Substitutions in a minibinder against a ParB/Sulfiredoxin domain-containing protein

The target is a ParB/Sulfiredoxin domain-containing protein from Bacillota.

Target sequence: MRVQQVDIEEIIFIKKDYRKSMYESIKRIGLSFPIKVVIEDGKYYCQDGHKRLSAIMDMKEEEIYFKRRKINIIVMNNGNSRSNDCWRSKNMH

Starting binder sequence: QSIVEKAFEELEKQFDFENINEKSAKELIIRYLKIVVENPEYHEEFSAKFFEFLVRKFEKLGKKGKKLIEEFLSRQDEFEELHFEIEKELQ

Structure prediction before any mutation:
Amino acid sequence: MRVQQVDIEEIIFIKKDYRKSMYESIKRIGLSFPIKVVIEDGKYYCQDGHKRLSAIMDMKEEEIYFKRRKINIIVMNNGNSRSNDCWRSKNMH
Amino acid sequence: QSIVEKAFEELEKQFDFENINEKSAKELIIRYLKIVVENPEYHEEFSAKFFEFLVRKFEKLGKKGKKLIEEFLSRQDEFEELHFEIEKELQ
């Protein structure tokens, strides 16, 4: 598995509530771990890290967003599977 | 040799990866988080390289190592929140 860097707007994720402590920590320190994604139809779908991404997206009006929007990701090997990991088709029903 | 590379060499020396278990793997993650908190300008390089470091060390352990990696990946939000507690400890 390899780590890549992408812009947060390239990642499809579900908006979730997060604790203020997570927001403040990411704002001050940044992310310590990459976001887990799969590729499906040429797009990055978040598998784990929805709260972290939600917090960063809420920084959009702050100057720090310029730094935090660059996201390290891990691309998982499930992009062509119809397994229950395909949240786009399953979560939308 | 970069600050990030030196940090991973120190982590490698501090832990016994042949006998690593869930408790010591958590201790490794906490130690890593302390290093990131102390060097926040390097967080992008740390986050990119830490996962590769874990895979390299744990994949040699076969099924046990794979399970530890999967547990780590499933608990990343929990570990990211530990930054706040770690910053308080380092004051």

All structures and binding outcomes described here come from prediction, and none has been measured.

1. Candidate 1 introduces D77E into the starting binder, which is the initial reference, and predicted affinity is essentially unchanged. In helix 4, D77 forms a salt bridge with target R52 while lying near the like-charged D48. The longer glutamate trades that bridge for contact with target K51 and remains near D48, suggesting that the bridge is dispensable. The substitution is not kept.

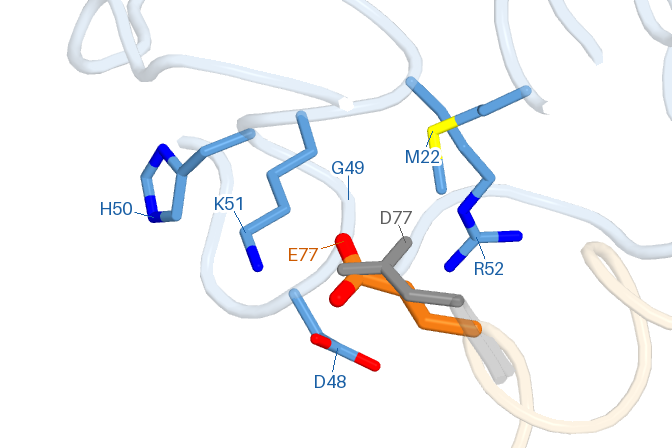
D77E near target D48, K51 and R52, with the old side chain gray, the new one orange and target residues blue. In every panel, a dashed line is a polar contact in that particular model; some don't hold up in repeat predictions, and the text doesn't count them.

2. With S47Y and E52V, computed binding holds steady. In helix 3, Y47 extends the serine's contacts with target S32 and F33 to L31 and N72, while V52 only grazes target V3. Binder Y32 loses its hold on target S32, which may offset the gains. The reference stands.

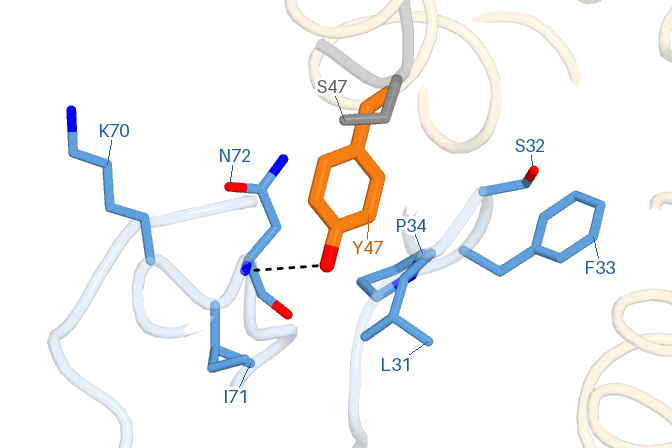
S47Y beside target L31, S32, F33 and N72.

3. The predicted effect of Q76R is negative, and it is discarded. Binder Q76 lies against target F33 and hydrogen-bonds to R52. Arginine would bring a positive charge near target R52, so repulsion is plausible, but the candidate cannot be placed reliably enough to confirm this.

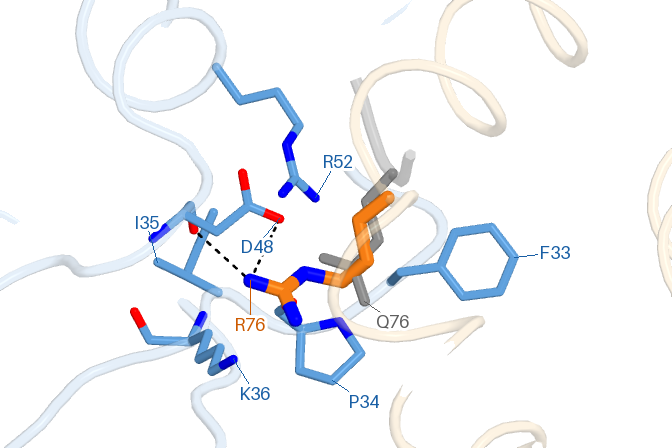
Q76R with target F33, K36, D48 and R52.

4. Candidate 4 combines S47N and F72M, and the predicted effect is neutral. Both original residues touch target F33. N47 instead hydrogen-bonds to the backbone of target L31, M72 finds no lasting partner, and binder Y32 loses contact with target S32 and F33. New hydrogen bonds, including that from binder Q76 to the target P34 backbone, may compensate. Neither substitution is retained.

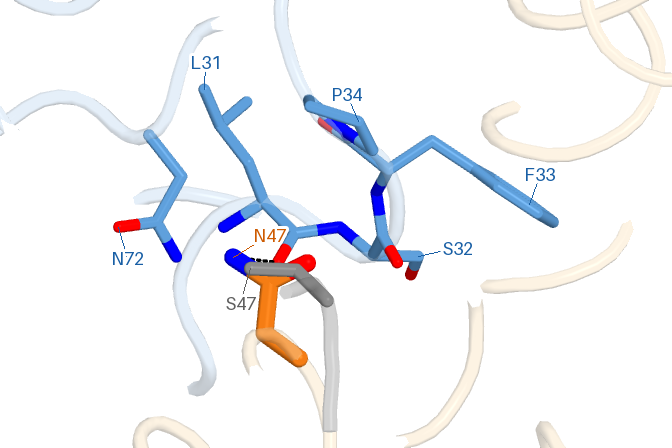
S47N alongside target L31, S32 and F33.

5. When S47E and E80D are made together, predicted affinity decreases, and both are dropped. In the reference, E80 of helix 4 hydrogen-bonds to the backbone of target S32 and F33 and pairs with R52. Aspartate may be too short to do the same, although the new charge at binder position 47 could also be responsible. The candidate's binding geometry is uncertain.

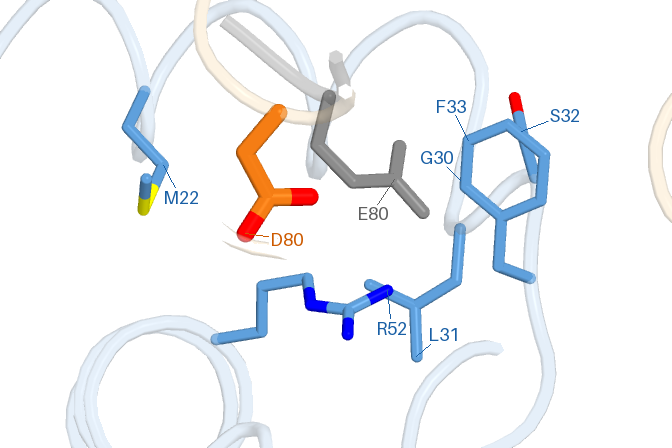
E80D among target L31, S32, F33 and R52.

6. H43L with Q76Y leaves computed binding about level. In helix 3, leucine gives up the histidine's hydrogen bonds to target R68 and the L31 backbone but still rests on target G30 through S32. Y76 contacts target F33 and R52 without the glutamine's hydrogen bond. Packing seems able to replace these polar contacts, but the pair is not adopted.

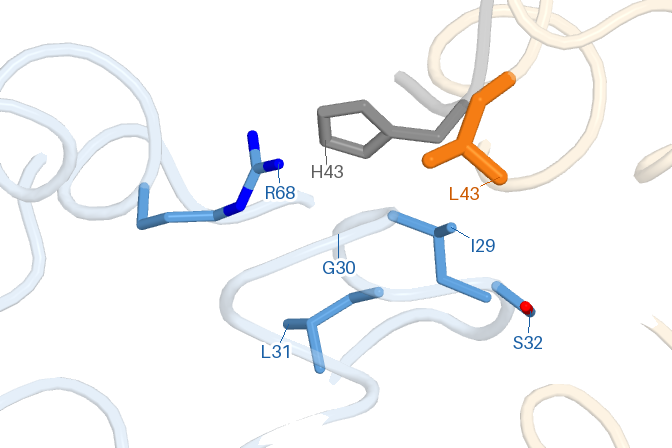
H43L near target G30, L31, S32 and R68.

7. Candidate 7 carries P40Y and E81L, with no appreciable change in predicted affinity. Tyrosine in the loop before helix 3 meets target I29 as proline does, and leucine in helix 4 meets target M22 as glutamate does. Both positions appear permissive, and the starting design remains the reference.

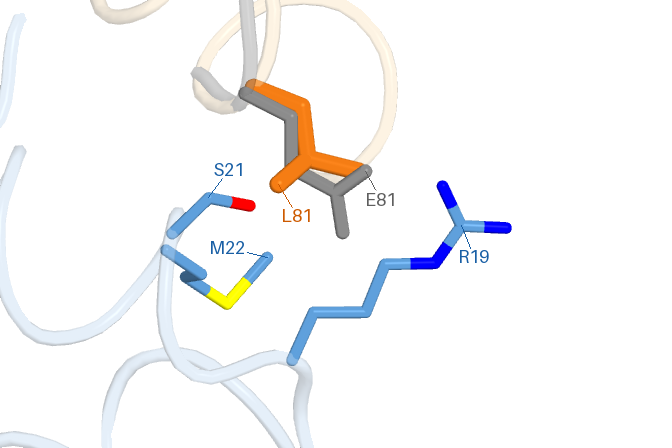
E81L beside target R19, S21 and M22.

8. With binder substitutions I29F and S47F, computed binding goes down, and neither is kept. Both original residues border target F33, the isoleucine only marginally. The added rings might crowd that site, but no dependable pose emerges. Since tyrosine is tolerated at position 47 in candidate 2, bulk there is an insufficient explanation on its own.

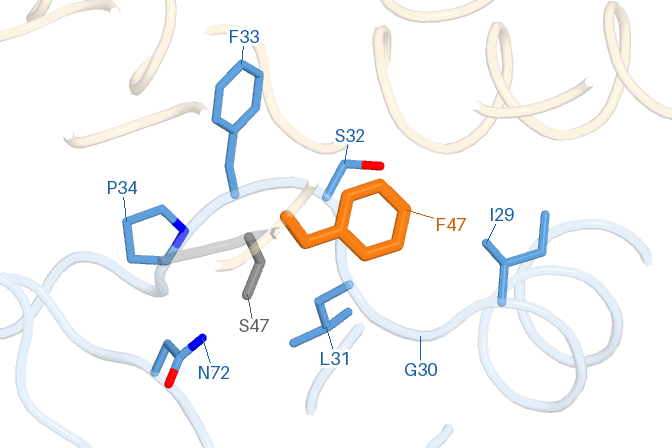
S47F with target S32, F33, P34 and N72.

9. Candidate 9 carries E44S, and predicted affinity increases greatly. E44, in helix 3, bonds to target N72 only through its backbone. Serine preserves that bond and adds side-chain hydrogen bonds to target Q5 and N72, although binder H43 loses its bond to target R68. A short hydroxyl probably suits these strand amides better than a long, charged side chain does. This candidate becomes the reference.

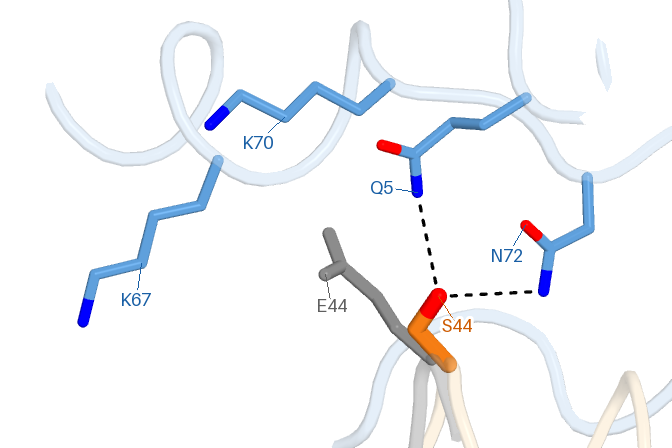
E44S near target Q5, K67, K70 and N72.

10. A48G together with H83S has a negative predicted effect. Binder A48 rests on target V3, while H83 hydrogen-bonds to target S25 and S32 and leans on I29. The smaller replacements scarcely reach these partners, and binder E80 loses its contacts with target F33. Either truncation could loosen the interface, and glycine may also destabilize helix 3. Both are set aside.

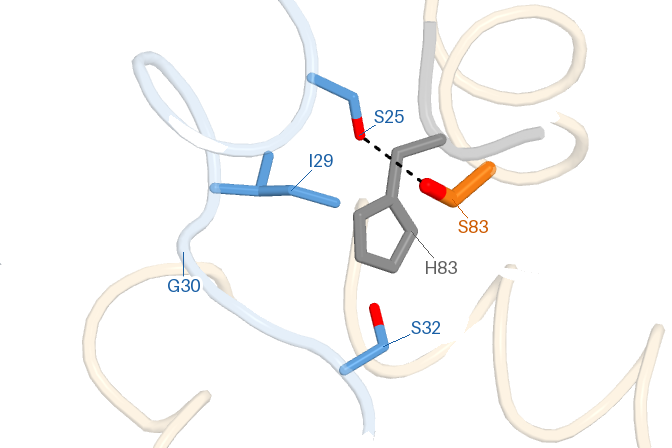
H83S among target S25, I29, G30 and S32.

11. For F84E alone, predicted affinity stays about the same. The phenylalanine in helix 4 lies against target S21, which glutamate merely brushes. An aromatic ring apparently contributes little beside this small polar residue. The reference is unchanged.

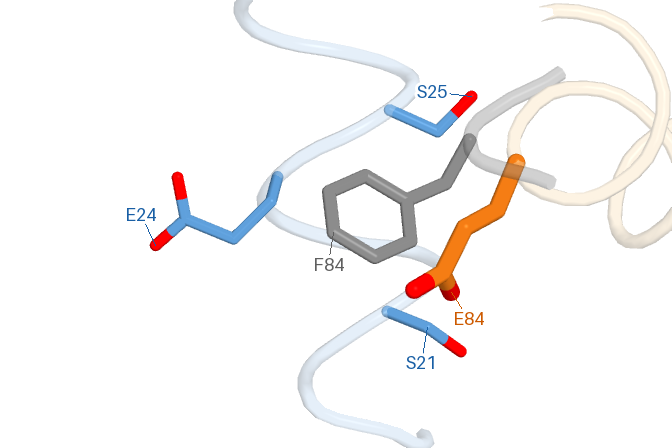
F84E beside target S21, E24 and S25.

12. Candidate 12 pairs F72Y with Q76M, and computed binding goes up. Y72 maintains the ring contact with target F33. Binder M76 forgoes the hydrogen bond to target R52 and lies across both F33 and P34. A flexible nonpolar chain plausibly suits this hydrophobic patch, although neither substitution is tested alone. Both join E44S in the reference.

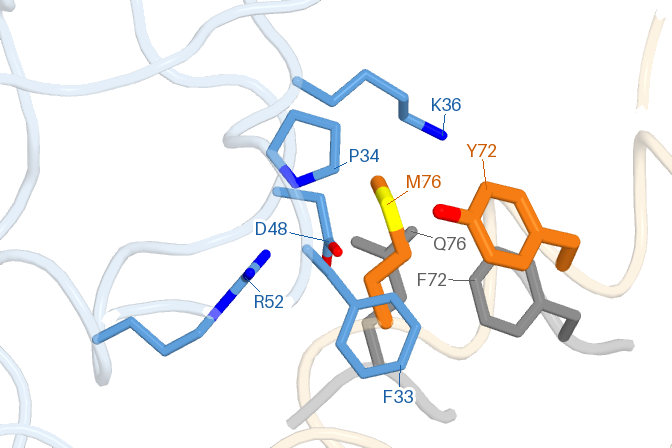
Q76M and F72Y with target F33, P34, K36 and R52.

13. With H43D and F79W, predicted affinity decreases sharply, and the pair is rejected. Binder H43 sits on target I29 and G30 and bonds to the L31 backbone, whereas aspartate has only a glancing contact with target K67. W79 still touches target F33, but binder S44 loses a hydrogen bond to target N72. Lost packing at position 43, which leucine avoids in candidate 6, is a likely cause, though the larger ring may contribute.

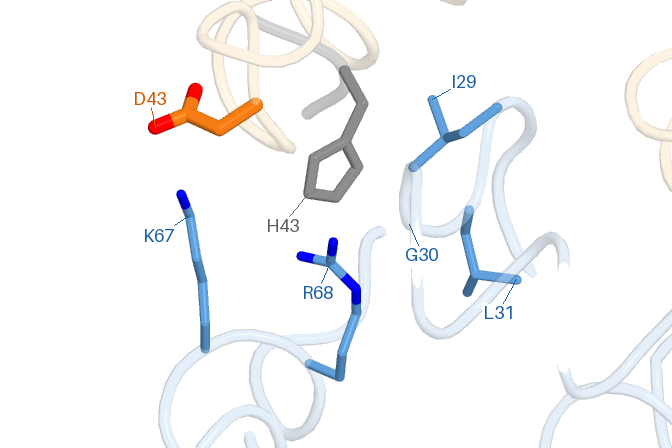
H43D near target I29, G30, L31 and K67.

14. The predicted effect of E59L plus E80W is strongly negative, so neither is carried forward. Tryptophan lies against target M22 and I26, abandoning the glutamate's bonds to target R52 and the backbone of S32 and F33. L59, in helix 3, loses a contact with target W87. Together with candidate 5, this suggests that position 80 needs both the charge and the reach of glutamate, although neither candidate isolates it.

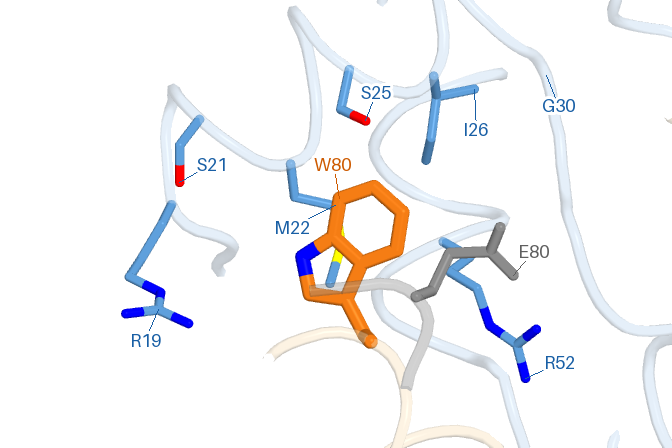
E80W among target M22, I26 and R52.

15. Candidate 15 combines H83K and F84E, and predicted affinity increases. Lysine keeps a hydrogen bond to target S32 and reaches the G30 backbone, whose carbonyl is a natural acceptor for its amine. E84 now hydrogen-bonds to target S21 and the M22 backbone. Because F84E alone is neutral on an earlier reference, the gain probably stems from the lysine or from the combination. Both enter the reference.

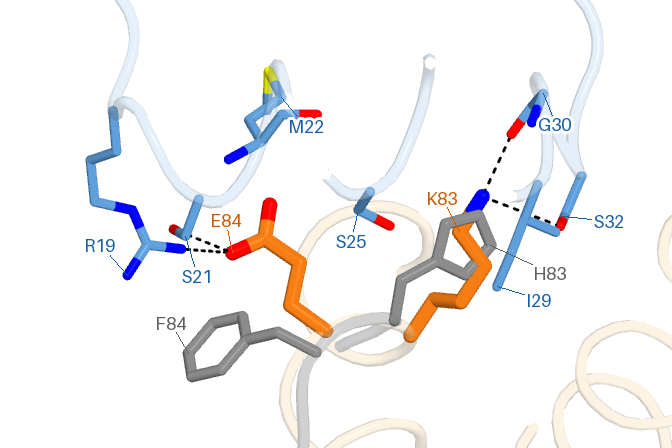
H83K and F84E alongside target S21, M22, G30 and S32.

16. With E52Y, computed binding goes down steeply, and the substitution is discarded. Binder E52 has no persistent partner on the target, and valine is tolerated there in candidate 2. The tyrosine variant has no reliable bound arrangement, and the contacts do not explain the loss.

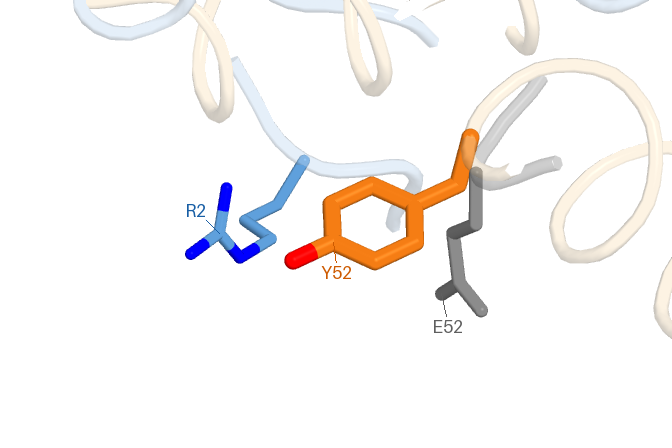
E52Y laid onto the reference pose, near target R2.

17. F51D and E81D together produce a large decrease in predicted affinity and are not kept. Binder F51, in helix 3, covers the nonpolar target residues M1, V3 and I74. Aspartate touches target P34 and I74 but leaves M1 and V3, placing a charge on a hydrophobic surface. D81 gains a salt bridge to target R19 and hydrogen bonds nearby, while binder E84 loses its bond to target S21. F51D seems the likelier cause, though it is not isolated.

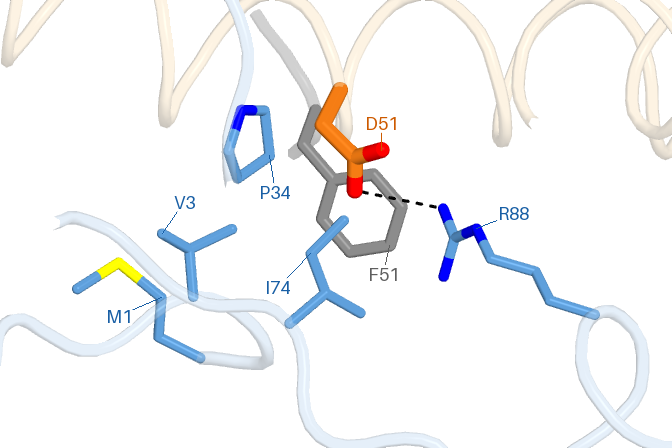
F51D with target M1, V3, P34 and I74.

18. For A25L with F79Y, the predicted effect is positive, and both pass into the reference. Binder position 25, in helix 2, makes no stable target contact before or after, and Y79 meets target F33 as phenylalanine does. The contacts leave the gain unexplained; better packing within the binder is one possibility.

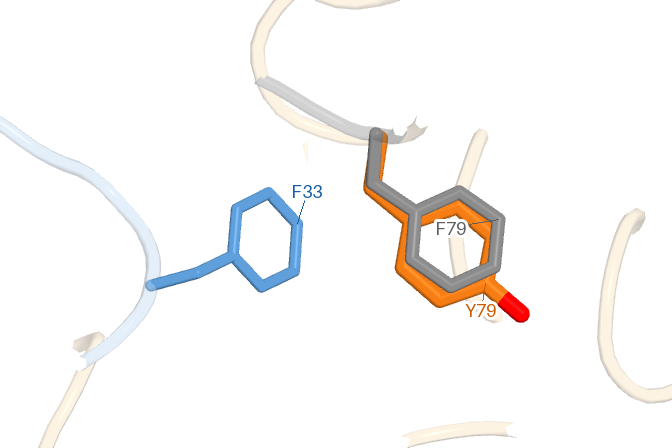
F79Y beside target F33.

Candidate 18 is the best design overall. It carries A25L, E44S, F72Y, Q76M, F79Y, H83K and F84E, its interface is modelled with confidence, and its predicted affinity is far above that of the starting binder.

Final binder sequence: QSIVEKAFEELEKQFDFENINEKSLKELIIRYLKIVVENPEYHSEFSAKFFEFLVRKFEKLGKKGKKLIEEYLSRMDEYEELKEEIEKELQ

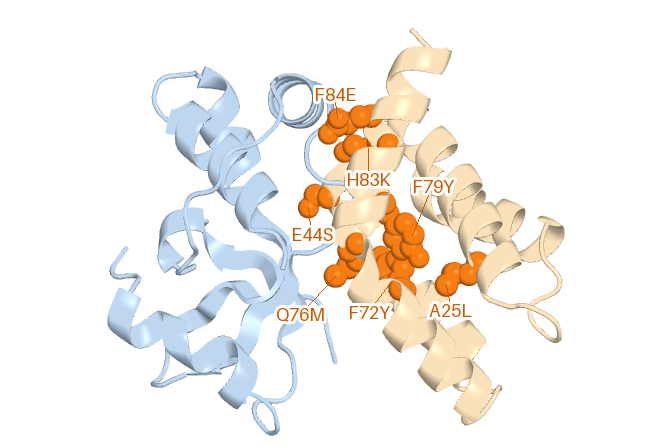
The final complex, with the target pale blue, the binder pale orange and side chains that differ from the start as orange spheres.

The predictions favor a binder that surrounds target F33 with nonpolar and aromatic side chains, here binder I29, Y32, L33, Y72, M76 and Y79, and covers target M1, V3 and I74 with a hydrophobic residue such as F51. Among the binder's polar positions, they favor glutamate at 80 to link target R52 with the S32 and F33 backbone, and serine at 44 to engage target Q5 and N72, the clearest gain from a single substitution. Lysine at 83 with glutamate at 84 extends the hydrogen bonding to target G30 and S21, while position 43 appears to need a side chain that stays against the target loop around G30, as histidine and leucine do.

The predictions disfavor arginine at binder position 76 and tyrosine at 52. On the less certain evidence of paired substitutions, they also disfavor aspartate at 43 or 51, replacing E80, shrinking 48 and 83 together, and placing phenylalanine at both 29 and 47.